The target was the bacterial transcriptional regulator MntR.

Target sequence: MNSIQLSAQMEDYLEAIHLVCAEQGVARIKSIANKLRVSYPSVVGAIKSLKAKNLVQQEHYGYIRLTEEGREIAGAVSHRHEVLTRFLMDILDLDQETASNDACKLEHSVSPETVQRLRSMALFMEKDPEIHQDWRKEFRCFYSANENRERT

Starting binder sequence: SELRRRIEELIAEGSPHAPTARKMLAAVERVEAAGGESPADRKADIRNALEVILARDFPDAPDSEVEAFYRELFGQ

Co-folded model of the target and the binder:
Amino acid sequence: MNSIQLSAQMEDYLEAIHLVCAEQGVARIKSIANKLRVSYPSVVGAIKSLKAKNLVQQEHYGYIRLTEEGREIAGAVSHRHEVLTRFLMDILDLDQETASNDACKLEHSVSPETVQRLRSMALFMEKDPEIHQDWRKEFRCFYSANENRERT
Amino acid sequence: SELRRRIEELIAEGSPHAPTARKMLAAVERVEAAGGESPADRKADIRNALEVILARDFPDAPDSEVEAFYRELFGQ
């Protein structure tokens, strides 16, 4: 485990700051609140906590940025989100909205080893289409039939 | 402090932003009266309060206008 333990909520704030900075060049309380759909006081409280942990800094003009350590944590969260989203879509056949929402819920709770194995499994299943070309159709048929039985 | 003085000047000059400046002055007074744990903590609390006031009063202002206001308020 890392030497810093963060709640899922604080990890979400770090990722949001990272994404806002990437999209808009700068992050403000307003843009973070809009990204996460939370109140301004909630953002202020989160920024104070993250600043106390040296993960963010406040700069001129009300700008908020990640420290180097903050960027490392946000990058790791974003990587987990990407791996989980791709697995849920490409292997579990979920639509993008469902996969992304579920990845957001999972990314704070799964171990790095689990994420690595999910990535490895996805690569394994895609590595040779001629060997594996029918597995997607077979899986779709299987889960459709099985899930209909469970509803009844 | 220098920030309080600048805010008071904006009010006295009859700036079109005087209503926002009055909110900012009240926020500065509340934070200073509460007496935070350190001068750095008080300064951070004031800056956060000012940013919230700006976000509420000028929700559609582009970043360049917000920056210009900060330059005016903090000098230069």

All structures, and all judgments of whether a mutation strengthened, weakened or preserved binding, were computed rather than measured.

## Design 1: E67V

With E67V, the binder was expected to bind far less tightly than the starting template. Glu67, on binder helix 4, had packed against target Tyr61 and Tyr63 and hydrogen-bonded to the latter. Valine cannot form that bond, and no reliable binding pose emerged.

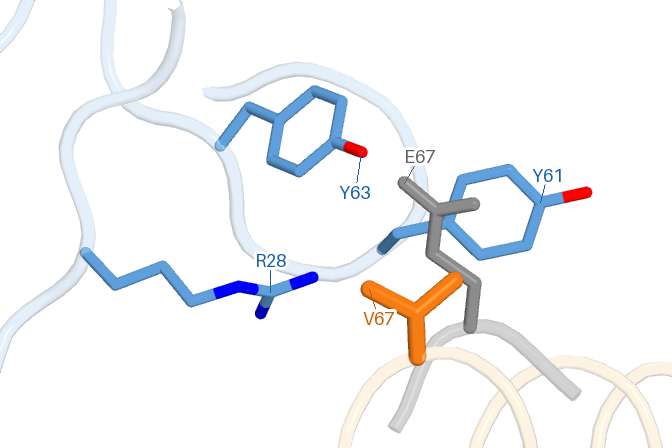
E67V near target Arg28, Tyr61 and Tyr63, with the old side chain gray, the new one orange and target residues blue. These views use one predicted model apiece and draw its polar contacts as dashes; the text goes by what most predictions agree on, which may be fewer bonds.

## Design 2: E67L

Our reading of E67L was a large loss in predicted affinity. Leucine reaches farther than valine but also gave no dependable pose, suggesting that nonpolar packing could not replace the hydrogen bond to target Tyr63.

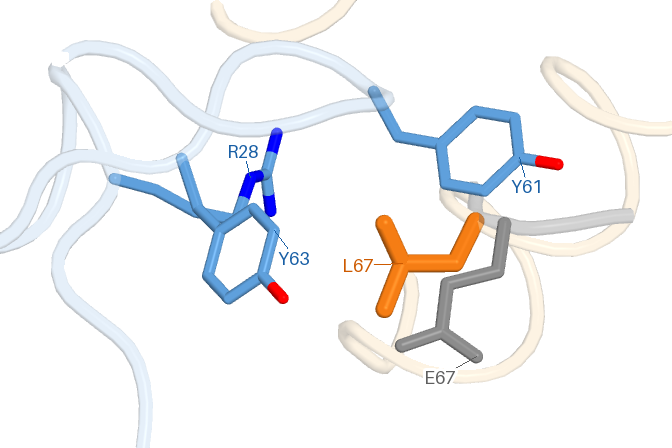
E67L near target Arg28, Tyr61 and Tyr63.

## Design 3: R47I/D63E

For R47I/D63E, we expected stronger binding than the template's, and this design became the new template. On helix 3, Arg47 had lacked a steady contact, and isoleucine only grazed target Gly62. On helix 4, Asp63 had brushed target Val26, Arg28 and Tyr63, whereas the longer glutamate packed against Val26, formed a salt bridge with Arg28 and hydrogen-bonded to Tyr63. Binder Glu51 also gained packing against target Arg28 and Gly62. The added reach plausibly helped, although the mutations were not tested separately.

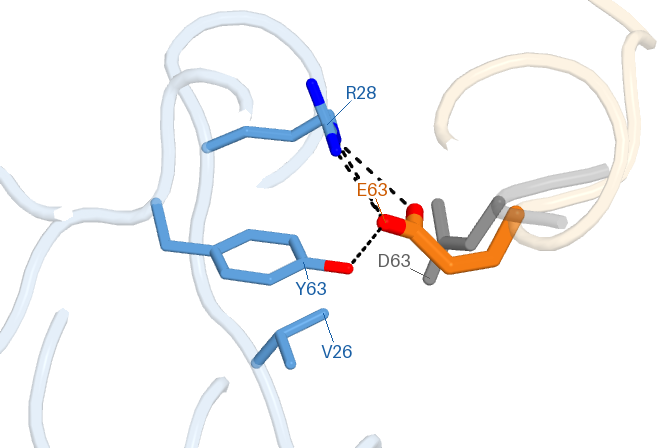
D63E near target Val26, Arg28 and Tyr63.

## Design 4: E51M

With E51M, the binder was expected to bind much less tightly. Glu51, on helix 3, had rested against target Arg28, Ile29 and Gly62 and formed a salt bridge with Arg28. Methionine is similarly long but uncharged, and the binder could not be placed with confidence, pointing to a need for the carboxylate.

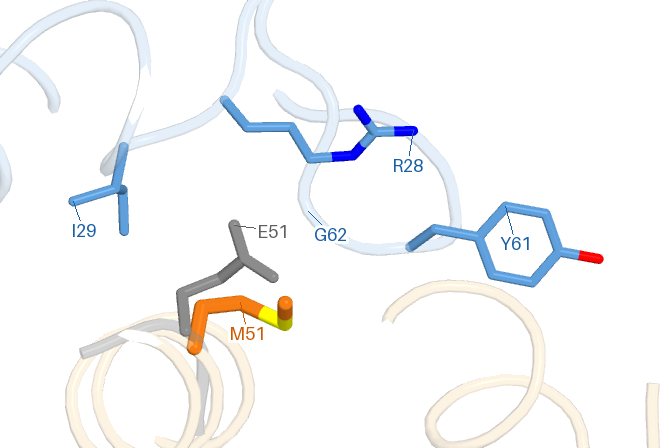
E51M near target Arg28, Ile29, Tyr61 and Gly62.

## Design 5: R71D

We read R71D as a probable gain in affinity, and it was carried forward. Arg71, on helix 4, had made only glancing contact with target Tyr61. Aspartate both packed against that loop residue and hydrogen-bonded to it, which apparently outweighed the loss of packing between binder Glu63 and target Val26.

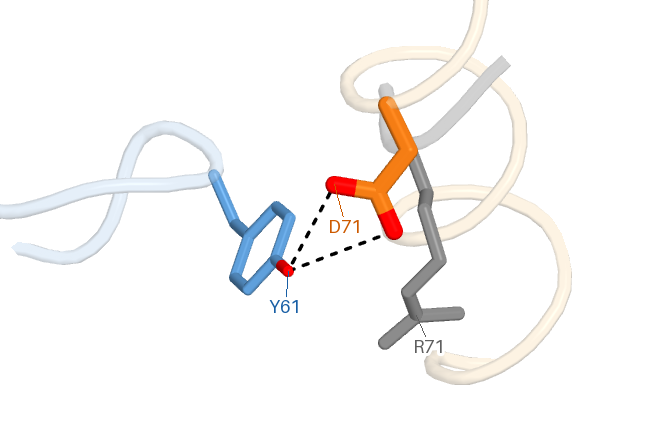
R71D near target Tyr61.

## Design 6: V31A

For V31A, we expected binding on par with the template's, and the template was kept. Neither valine nor alanine at this helix 2 position made steady contact with the target.

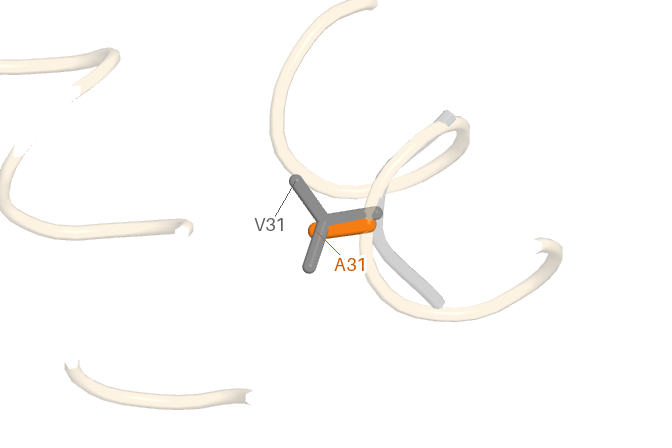
V31A, with no target residue close enough to draw.

## Design 7: A55R

With A55R, binding was predicted to be far weaker. Ala55, on helix 3, had nestled against target Lys30 and Tyr40. Arginine yielded no credible pose, perhaps because it crowded this spot and placed a positive charge beside the lysine.

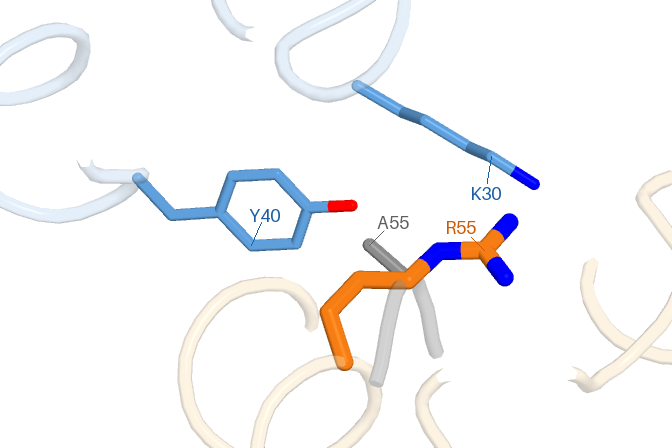
A55R near target Lys30 and Tyr40.

## Design 8: I47F

Our reading of I47F was a probable loss in affinity. Phenylalanine packed against target Gly62, which isoleucine had only skimmed, so the contacts did not explain the decline.

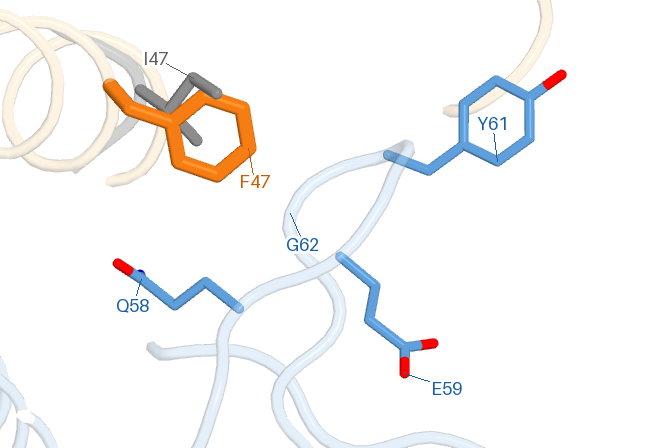
I47F near target Gln58, Glu59, Tyr61 and Gly62.

## Design 9: P19E/E63P

For P19E/E63P, we expected weaker binding than the template's. Position 19, on helix 2, had no steady target contact with either residue. Pro63 gave up the salt bridge to target Arg28 and the hydrogen bond to target Tyr63, and binder Glu51 lost packing against Arg28 and Gly62. These losses offered a likely explanation, though an effect of P19E could not be excluded.

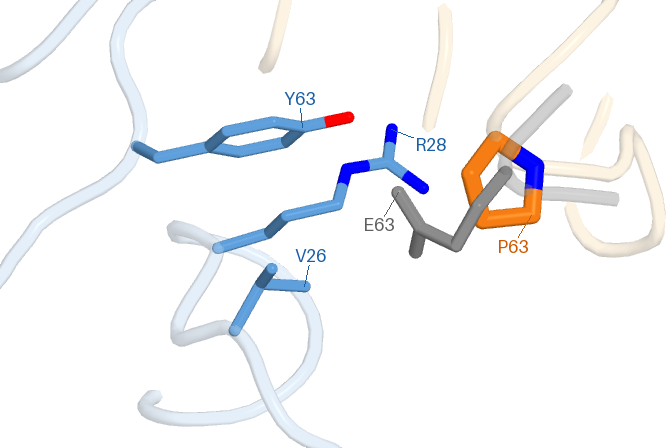
E63P near target Val26, Arg28 and Tyr63.

## Design 10: E51F

With E51F, the binder was expected to bind far less tightly. Phenylalanine lay against target Ile29, Lys30 and Tyr40, abandoning Arg28 and Gly62. Binder Val52 lost its contact with Tyr40, and Ala55 its contact with Lys30. The ring thus appeared to displace its neighbors as well as remove the salt bridge.

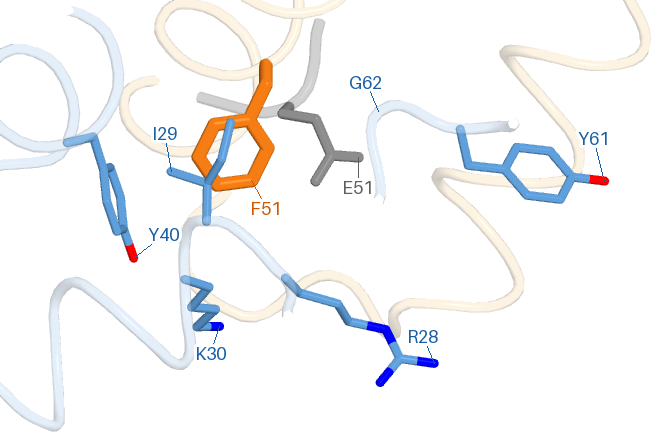
E51F near target Arg28, Ile29, Lys30, Tyr40, Tyr61 and Gly62.

## Design 11: A55I

We read A55I as a large loss in predicted affinity. Isoleucine kept alanine's contacts with target Lys30 and Tyr40 and added Ile29, but binder Glu51 lost packing against target Arg28 and Gly62, and Glu67 against target Tyr63. Together with A55R, this suggested that bulk here, even uncharged, disturbed the wider interface.

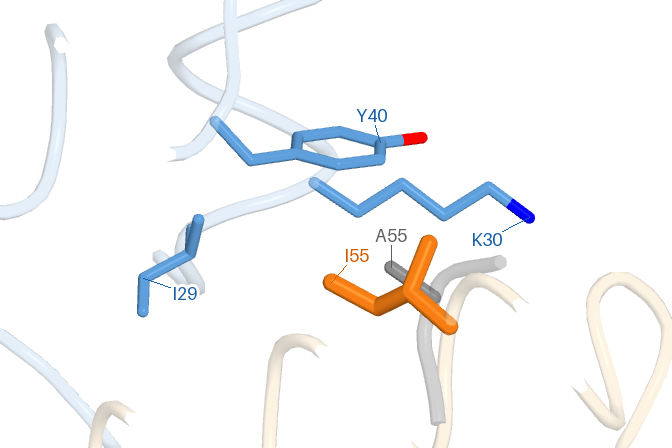
A55I near target Ile29, Lys30 and Tyr40.

## Design 12: N48L

For N48L, we expected stronger binding, and this design became the template. Asn48, on helix 3, had packed against target Ile29 and Val44 and hydrogen-bonded to Gln58. Leucine packed against target Val44, Lys48 and Gln58, while binder Ala44 gained a backbone hydrogen bond to Gln58. A nonpolar side chain probably suited the valine and the aliphatic stems of the lysine and glutamine.

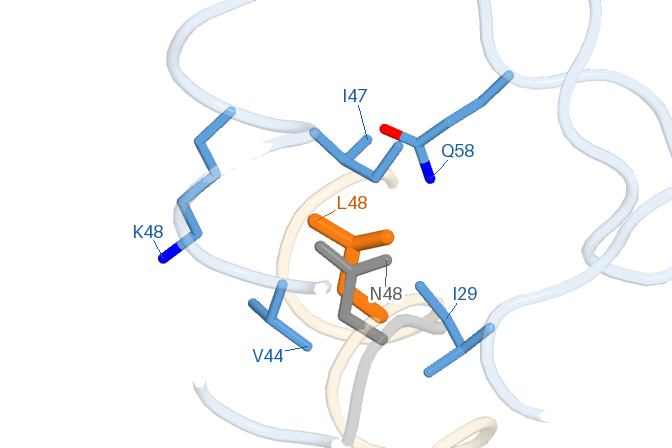
N48L near target Ile29, Val44, Ile47, Lys48 and Gln58.

## Design 13: V66E

With V66E, the binder was expected to bind less tightly. Glutamate preserved this helix 4 position's packing against target Arg28 and added salt bridges to Arg28 and Lys30. However, binder Glu51 lost its packing against Arg28, and Glu63 its hydrogen bond to target Tyr63. Another carboxylate may have competed with those already surrounding the arginine.

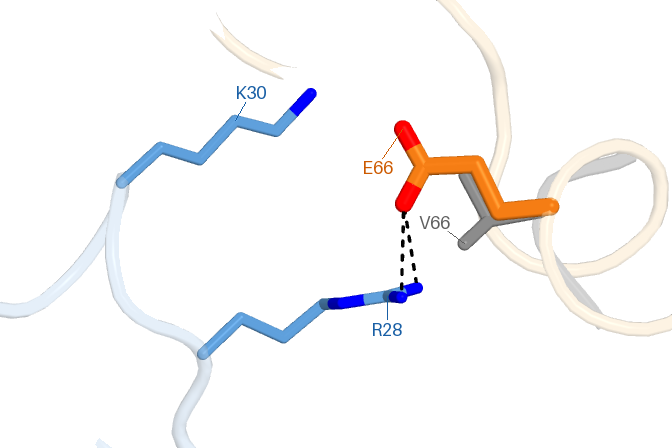
V66E near target Arg28 and Lys30.

## Design 14: E63A

Our reading of E63A was a probable loss in affinity. Alanine could not bond to target Arg28 or Tyr63 and only brushed the latter, while binder Glu51 again lost packing against Arg28 and Gly62. This single mutation supported a role for Glu63 itself, both in direct bonding and perhaps in seating Glu51.

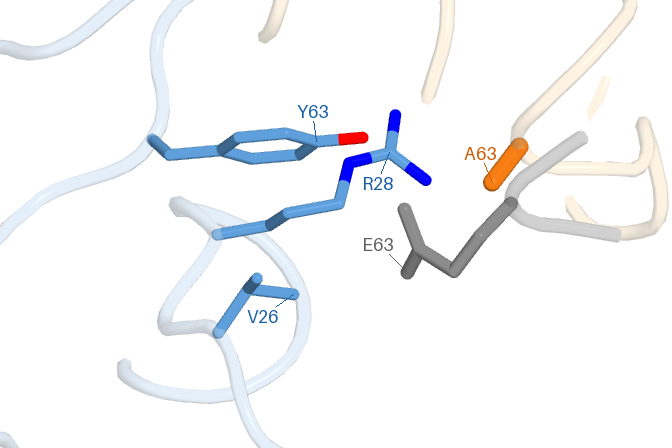
E63A near target Val26, Arg28 and Tyr63.

## Design 15: E51Q/R56K

For E51Q/R56K, we expected weaker binding than the template's. Gln51 traded the salt bridge with target Arg28 for hydrogen bonds to the backbone of Ile29, Tyr61 and Gly62. Lys56, on helix 3, packed against target Tyr40 as arginine had, while binder Leu48 moved from target Val44 and Lys48 to Ile29 and Gly62. Glutamine's polarity may have made the decline milder than with nonpolar residues at 51, but neither mutation was isolated.

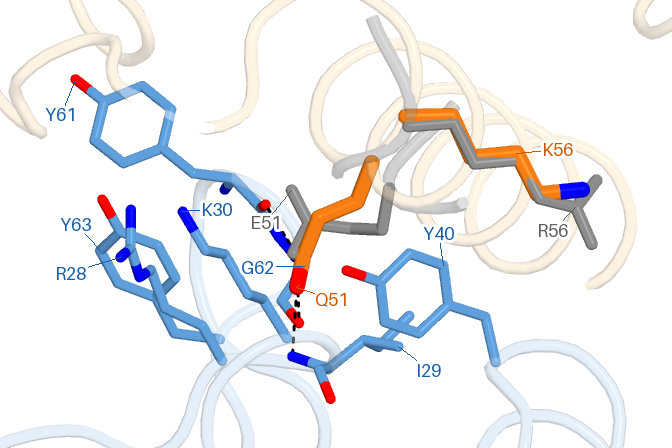
E51Q/R56K near target Arg28, Ile29, Lys30, Tyr40, Tyr61, Gly62 and Tyr63.

## Design 16: Y70Q

With Y70Q, binding was predicted to be much weaker. Tyr70, on helix 4, had packed against target Tyr61. Glutamine still did so and added hydrogen bonds to target Arg28 and the Tyr61 backbone, but binder Glu51 lost packing against Arg28, and Glu67 against target Tyr63. The broad aromatic ring apparently provided support that the new bonds could not replace.

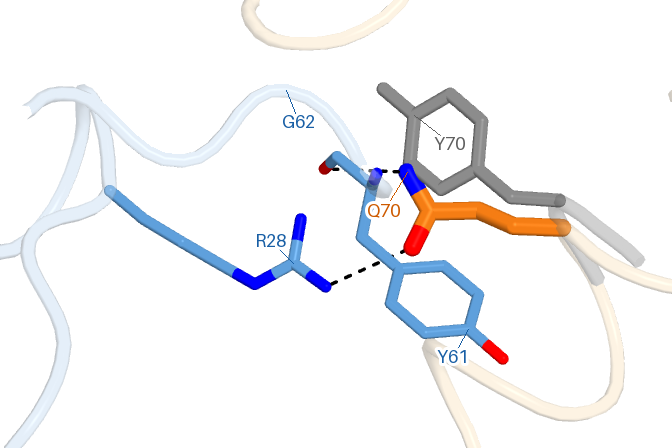
Y70Q near target Arg28, Tyr61 and Gly62.

## Design 17: V66A/E67A

We read V66A/E67A as a large loss in predicted affinity. The mutations trimmed the side chains that had met target Arg28, Tyr61 and Tyr63, and no reliable pose remained. Given the earlier results at position 67, losing Glu67 may have sufficed, leaving the effect of V66A unresolved.

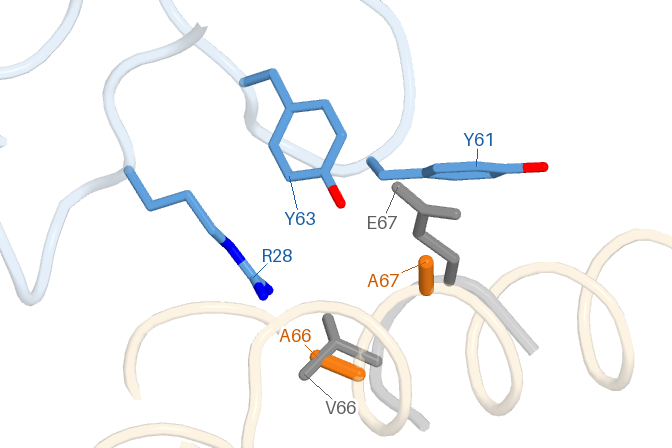
V66A/E67A near target Arg28, Tyr61 and Tyr63.

## Design 18: A44S/E51L

For A44S/E51L, we expected far weaker binding than the template's. Ser44 kept the backbone hydrogen bond to target Gln58 and added hydrogen bonds to target Lys51 and Gln58. Leu51 still packed against target Ile29 and Gly62 but lost Arg28, as did binder Val66. The missing salt bridge was the likeliest cause, consistent with every other replacement of Glu51, although A44S was not tested alone.

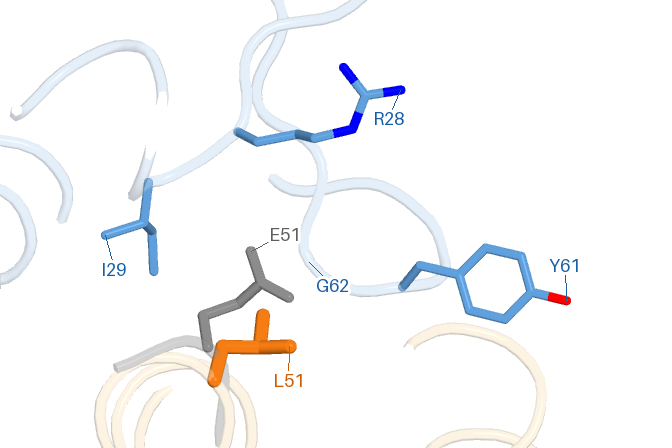
E51L near target Arg28, Ile29, Tyr61 and Gly62.

## Final design and target preferences

Design 12, carrying R47I/N48L/D63E/R71D, was the best overall. Its interface was modelled with confidence, and it was predicted to bind far more tightly than the starting binder.

Final binder sequence: SELRRRIEELIAEGSPHAPTARKMLAAVERVEAAGGESPADRKADIILALEVILARDFPDAPESEVEAFYDELFGQ

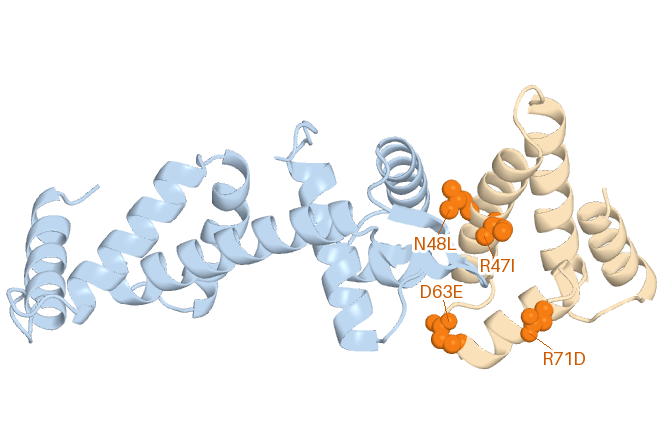
The final complex, with the target pale blue, the binder pale orange and side chains that differ from the start as orange spheres.

The predictions favored an interface carried by binder helices 3 and 4, with glutamates at 51 and 63 pairing with target Arg28 and a nonpolar valine beside them at 66. Target Tyr61 and Tyr63 were best served by glutamate at 67, an aromatic ring at 70 and aspartate at 71. Against target Lys30 and Tyr40, the predictions favored a small residue at 55, with Val52 and Arg56 also packing on the tyrosine. Leucine at 48 suited the patch around target Val44, Lys48 and Gln58.

The predictions disfavored removing the carboxylates at 51, 63 or 67, adding one at 66, enlarging residue 55, placing phenylalanine at 47 and exchanging Tyr70 for glutamine. New contacts often failed to pay when existing ones around target Arg28 and Tyr63 were lost.